A lysine in a loop of the molecular chaperone DnaK from Rhodobacterales marks this site, sharing it with an aspartate, several cysteines and a nearby helix. The binder is an antibody Fv. Every structure and binding effect described here is predicted by computation, and none is measured.

Target: METKFAKYKKLIELQLENLTAEDALGQNAQKIVNLDQQSIGRLSRMDALQSQAMAHAQQRRRDTQKKLLKAALERLKDKEFGYCYDCGDQIDEARLLANPIVLKCMSCLI

Starting antibody: VH: QVQLVQSGAEVKKPGASVKVSCKASGYTFIRYEINWVRQAPGQGLEWIGWIHLNKDLAKYNEKFKGRVTMTRDTSISTAYMELSRLRSDDTAVYYCATDGDEPGPRIDYWGQGTLVTVSS VL: DIQMTQSPSSLSASVGDRVTITCKASQNVYPYLAWFQQKPGKAPKALIYSADDLHSGVPSRFSGSGSGTDFTLTISSLQPEDFATYYCQQYNSTSQTFGQGTKLEIK

This is the structural model for those sequences.
Amino acid sequence: METKFAKYKKLIELQLENLTAEDALGQNAQKIVNLDQQSIGRLSRMDALQSQAMAHAQQRRRDTQKKLLKAALERLKDKEFGYCYDCGDQIDEARLLANPIVLKCMSCLI
Amino acid sequence: QVQLVQSGAEVKKPGASVKVSCKASGYTFIRYEINWVRQAPGQGLEWIGWIHLNKDLAKYNEKFKGRVTMTRDTSISTAYMELSRLRSDDTAVYYCATDGDEPGPRIDYWGQGTLVTVSS
Amino acid sequence: DIQMTQSPSSLSASVGDRVTITCKASQNVYPYLAWFQQKPGKAPKALIYSADDLHSGVPSRFSGSGSGTDFTLTISSLQPEDFATYYCQQYNSTSQTFGQGTKLEIK
Repeated sequence: METKFAKYKKLIELQLENLTAEDALGQNAQKIVNLDQQSIGRLSRMDALQSQAMAHAQQRRRDTQKKLLKAALERLKDKEFGYCYDCGDQIDEARLLANPIVLKCMSCLI
Repeated sequence: QVQLVQSGAEVKKPGASVKVSCKASGYTFIRYEINWVRQAPGQGLEWIGWIHLNKDLAKYNEKFKGRVTMTRDTSISTAYMELSRLRSDDTAVYYCATDGDEPGPRIDYWGQGTLVTVSS
Repeated sequence: DIQMTQSPSSLSASVGDRVTITCKASQNVYPYLAWFQQKPGKAPKALIYSADDLHSGVPSRFSGSGSGTDFTLTISSLQPEDFATYYCQQYNSTSQTFGQGTKLEIK
């Protein structure tokens, strides 16, 4: 029988791997938006700048998510994962499976 | 937008108690944790504790344990902090502040502060 | 409890200068570290959370960095409205602690 430790460790590591793969795709989008302004019309230039801004925002979101996933992995190693920061109760497994970075149970959020 | 409005300034004598209120208002995805922080004149910020607005759960800084009581009235979205056996070094501005969203800061939006002056 | 030590206690700088303020925790608090700005007579205002995430509406000249026990707030080009006292705060534990503050004076 696979332990809850191994189950959540696999979940977190898979999410980190997926974010690393998305970084490679996002870097390509950021590179592609380096513009030759004289060969592209004003409207196309505005679309390209909007795409670059979106790619940078997505990179920032991924960086934050990776940071918090690594912190969740440390809590797992320290036997502190899955317990509410405020009340100490176990966090519902469905909530942890959907989002392993959460620190509080639903009753302490509502 | 979340808004925290605190009760007005108070002047107390040593040995008395003070009860500061903090009313939350505004549309929100419900935040029910209120932090209390104080700042003595010319000094830094000092965390007192937090209380949930809809759950009987609170955490106190050990420095204040035994003199501070936090309560709430969820029907009017109001938190209270009562500090007893006041001393002159309890003179400070007392702030309430909301907990931040996950993943965010645990202290995010601040009330305007309540000056409590303790003097003979 | 986790102790938070800021340095320097105060500093003076000119408009346009790059300013750094450091914060040291007695144990690992990464990434649960925030920075606040407080102007005289006002409540503190959140600048940075999760060590390096910029709070909404905060100018991009503010940035946070660090990990483990050592953290830095940087203002890349100081503006007149940035004179204030700055506090770091750990929220790695349910008992939260602030640094003692750093007063930034504009020359």

H: and L: mark heavy- and light-chain residues, numbered sequentially along each chain; unprefixed residues belong to the target. At the start, that lysine, K104, pairs with H:E33 and H:D99, while L:D52 and L:D53 hold the helix at K67. Each variant is compared with the parent sequence, the best design so far.

Q: H:P103, in CDR-H3, only grazes L68. What does H:P103I do?

A: The variant is expected to be a much stronger binder and becomes the parent sequence. Isoleucine packs against I101 and V102 and forms a backbone hydrogen bond with L103. A branched hydrophobic side chain, and the backbone NH that proline lacks, probably suit this nonpolar stretch.

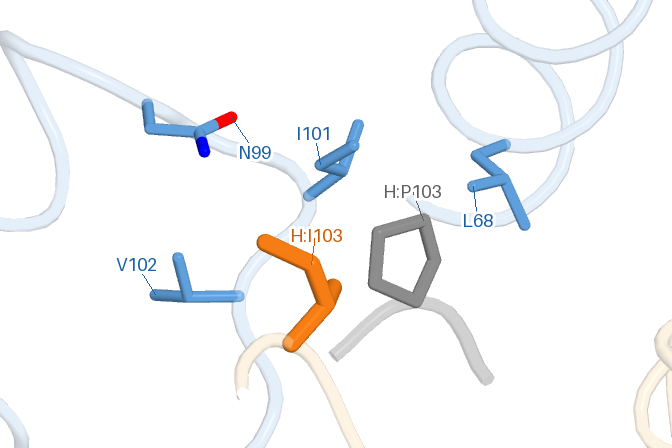
H:P103I near L68, I101 and V102, with the old side chain gray, the new one orange and target residues blue. Dashes in these pictures mark polar contacts in a single prediction; the text follows the consensus of the predictions, so the two can differ.

Q: H:D99 forms a salt bridge with K104, and L:Y30 now lies against E74 and R75, hydrogen-bonding to D78. How does H:D99E/L:Y30D fare?

A: It is expected to be a much weaker binder, and no reliable pose emerges. Aspartate may be repelled by E74 and D78, though the longer glutamate could also fit poorly.

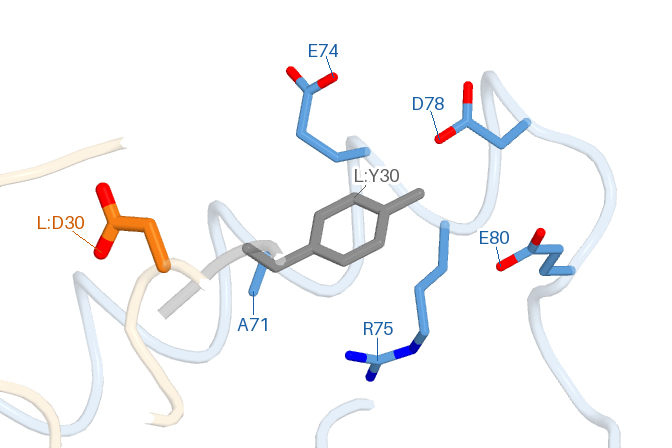
L:Y30D beside E74, R75, D78 and E80.

Q: H:H52 contacts D86 and C108, with hydrogen bonds to both. What about H:H52N/L:Y30R, which also replaces the tyrosine beside D78?

A: This is expected to be a stronger binder, and both changes enter the parent sequence. Asparagine keeps only the bond to the C108 backbone. Arginine still lies along E74 and R75 and forms salt bridges with D78 and E80. Positive charge plausibly suits this acidic patch, although neither change is tested alone.

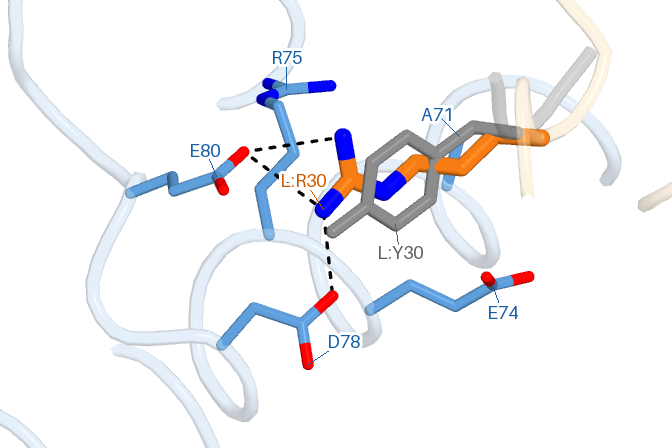
L:Y30R beside E74, R75, D78 and E80.

Q: L:P31 rests on K67 and A71, while L:Y32 touches A71 and L103 and hydrogen-bonds to R75. What follows from L:P31Y/L:Y32M?

A: A much weaker binder is expected. The new tyrosine touches only K67, and methionine scarcely reaches L103. Losing the fit around A71 and the bond to R75 may explain it.

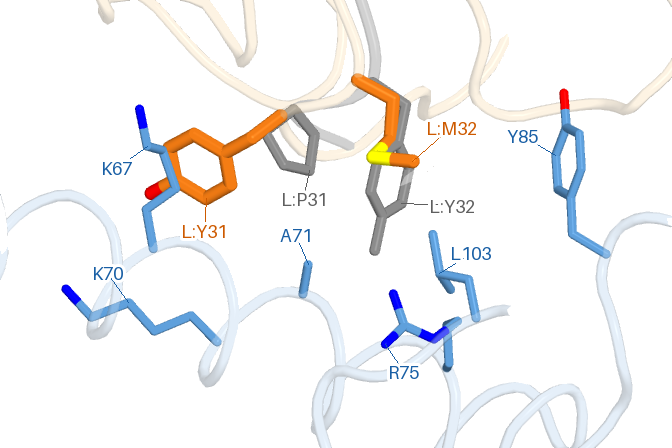
L:P31Y/L:Y32M near K67, A71, R75 and L103.

Q: L:D53 hydrogen-bonds to T64 and pairs with K67; L:Y91 just brushes Y85. Where does L:D53Y/L:Y91R lead?

A: The variant is expected to be a weaker binder. Tyrosine merely leans on T64, arginine makes a backbone hydrogen bond with Y85, and H:D99 loses K104. Removing the negative charge beside K67 is one likely cost.

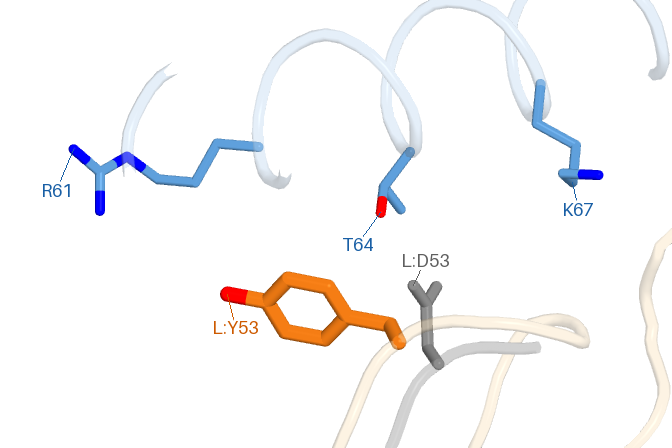
L:D53Y near T64 and K67.

Q: H:K55 lies against S107 and C108 and hydrogen-bonds to S107. Does H:K55R matter?

A: Predicted binding is about the same, so lysine stays. Arginine keeps the packing without the hydrogen bond, suggesting that this bond is dispensable.

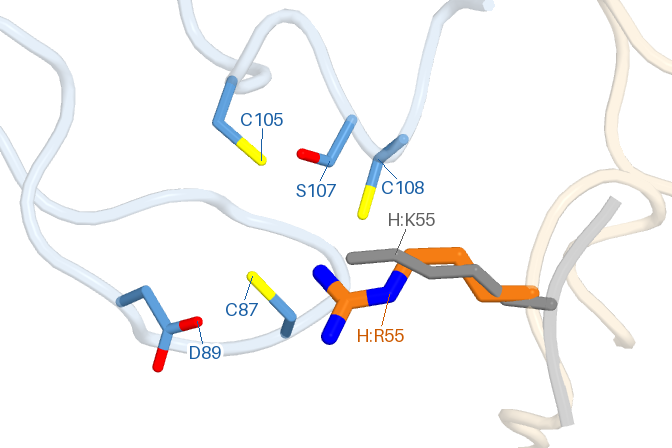
H:K55R beside S107 and C108.

Q: H:N54 touches I110 and hydrogen-bonds to its backbone, and L:P31 sits on K67 and A71. What comes of H:N54D/L:P31H?

A: The pair is expected to give a much weaker binder, with no dependable pose. Aspartate lacks asparagine's side-chain hydrogen donor, and histidine may crowd the helix; either could be responsible.

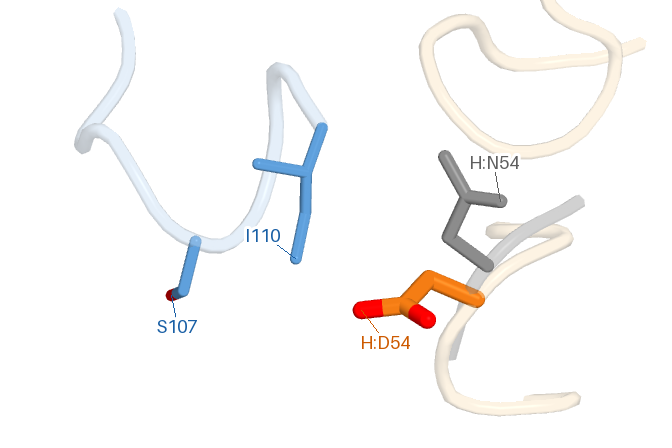
H:N54D near S107 and I110, laid onto the parent's pose.

Q: H:L57 covers D86 and C87, and L:Y91 sits at the edge of Y85. How does H:L57I/L:Y91E compare?

A: It is expected to be a comparable binder and is not kept. Isoleucine retains C87, and glutamate makes a backbone hydrogen bond with Y85. H:D99 again loses K104, but new contacts, including H:K55 with D89, may compensate.

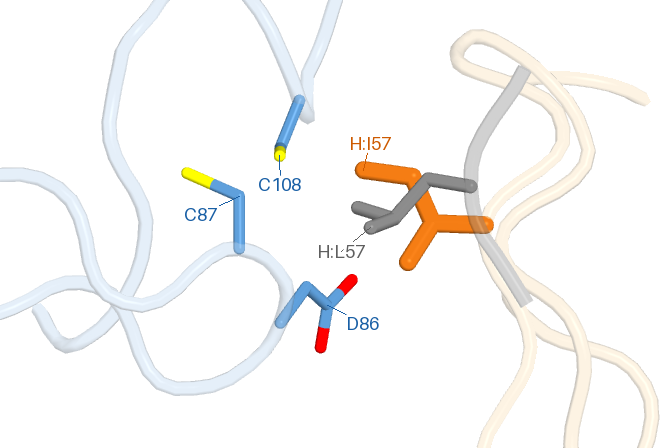
H:L57I beside D86 and C87.

Q: L:S50 makes a backbone hydrogen bond with K67, and H:L57 contacts D86 and C87. What happens with H:L57H/L:S50E?

A: The expectation is a much weaker binder, for which no pose is convincing. Polar histidine may suit C87 poorly, or glutamate may be too large beside the helix.

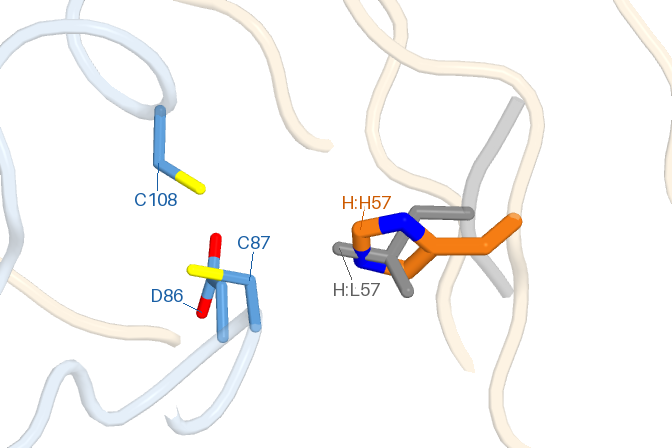
H:L57H near D86 and C87, laid onto the parent's pose.

Q: H:D101 has no lasting contact with the target. What does H:D101S bring?

A: Expected binding is essentially unchanged, and the parent sequence stands. Serine only skims K104, so this position probably contributes little.

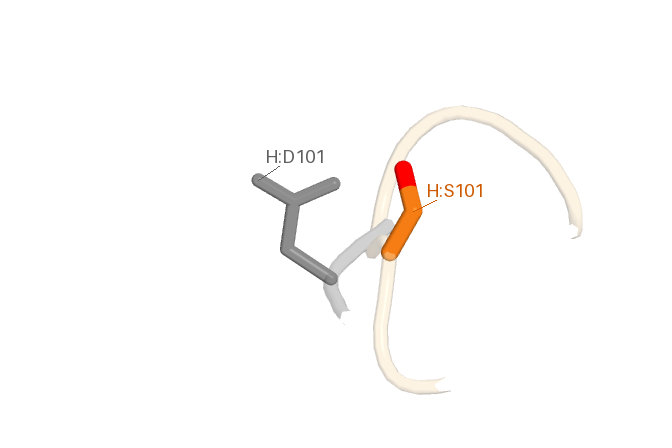
H:D101S, with no target residue close enough to draw.

Q: H:N52 bonds to the C108 backbone, while H:E102 pairs with R95 and touches L109. What is the effect of H:N52V/H:E102W?

A: This variant is expected to be a much weaker binder. Valine contacts D86, and tryptophan lies on V102 and L109. The added packing apparently cannot replace the lost hydrogen bond and salt bridge.

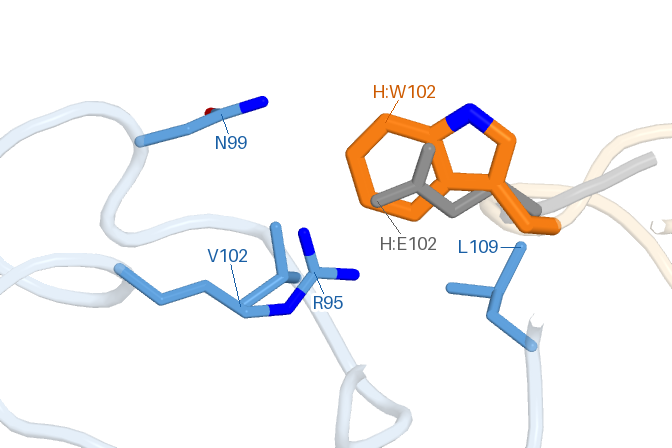
H:E102W among R95, V102 and L109.

Q: L:T94 rests against Y85. What about L:T94N?

A: An equally good binder, roughly, is expected, and threonine stays. Asparagine keeps the contact and adds a hydrogen bond to the Y85 backbone, perhaps gaining little over bonding to water.

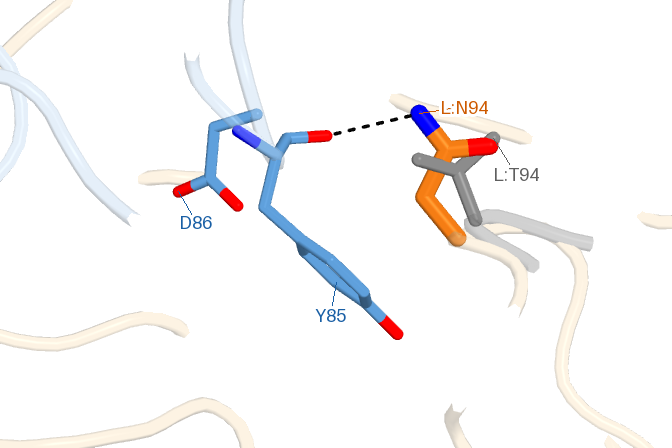
L:T94N beside Y85 and D86.

Q: L:N28 hydrogen-bonds to E74. How does L:N28Y turn out?

A: It is expected to be a much weaker binder. Yet tyrosine keeps the bond and adds packing on E74, so the contacts do not explain the loss.

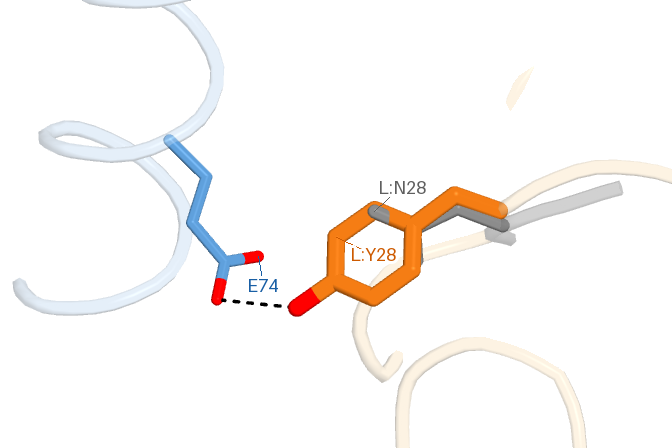
L:N28Y beside E74.

Q: H:R31 touches L109, and H:E33 pairs with K104 while sitting near the like-charged D86. What does H:R31N/H:E33Q do?

A: Predicted binding hardly moves, and neither change is kept. Asparagine has no stable contact, while glutamine gives up K104 and hydrogen-bonds to D86. Relief of repulsion may offset the lost salt bridge.

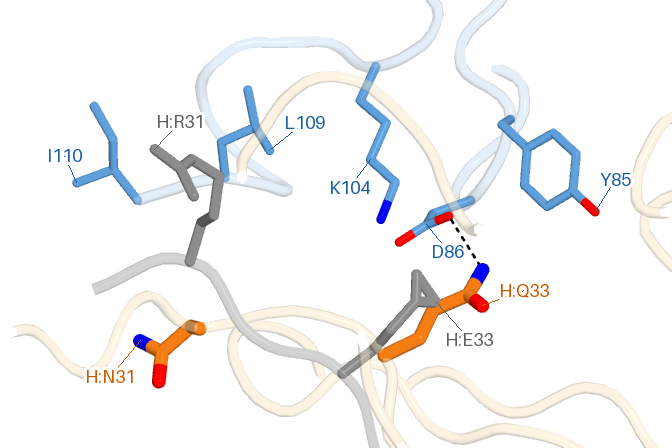
H:R31N/H:E33Q near D86, K104 and L109.

Q: H:K55 contacts S107 and C108, and L:D52 forms a salt bridge with K67. What results from H:K55F/L:D52Q?

A: A much weaker binder is expected, with no trustworthy pose. Glutamine removes a charge facing K67, and a rigid ring may fit where lysine sat less well than arginine does. Their effects cannot be separated.

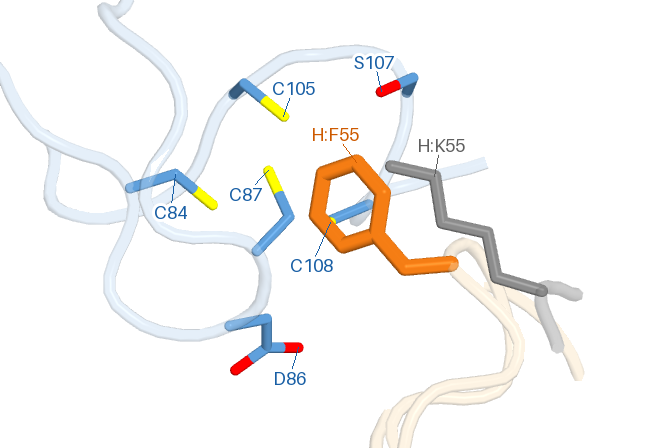
H:K55F near S107 and C108, laid onto the parent's pose.

The best design carries H:H52N/H:P103I/L:Y30R. It has a confidently modelled interface and is expected to be a much stronger binder than the start.

Final antibody: VH: QVQLVQSGAEVKKPGASVKVSCKASGYTFIRYEINWVRQAPGQGLEWIGWINLNKDLAKYNEKFKGRVTMTRDTSISTAYMELSRLRSDDTAVYYCATDGDEIGPRIDYWGQGTLVTVSS VL: DIQMTQSPSSLSASVGDRVTITCKASQNVRPYLAWFQQKPGKAPKALIYSADDLHSGVPSRFSGSGSGTDFTLTISSLQPEDFATYYCQQYNSTSQTFGQGTKLEIK

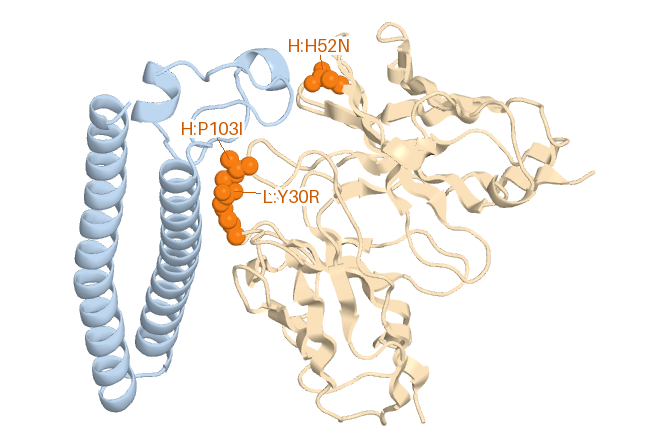
The final complex, with the target pale blue, the binder pale orange and the side chains that differ from the start as orange spheres.

The predictions most clearly favor a branched hydrophobic residue at H:103, against I101. They also favor arginine at L:30, facing D78 and E80, together with asparagine at H:52. Around these, they support keeping acids at L:D52 and L:D53 for K67 and at H:E102 for R95, an acid within reach of K104, H:N54 against I110, and L:P31 and L:Y32 on the helix. H:55 accepts lysine or arginine, H:57 leucine or isoleucine, and H:101 and L:94 tolerate small polar substitutions.

Tyrosine at L:28 is disfavored even alone. On the less certain evidence of paired changes, the predictions also argue against an acid at L:30, a ring larger than proline at L:31, and trading the salt bridges to K67 or R95 for neutral side chains.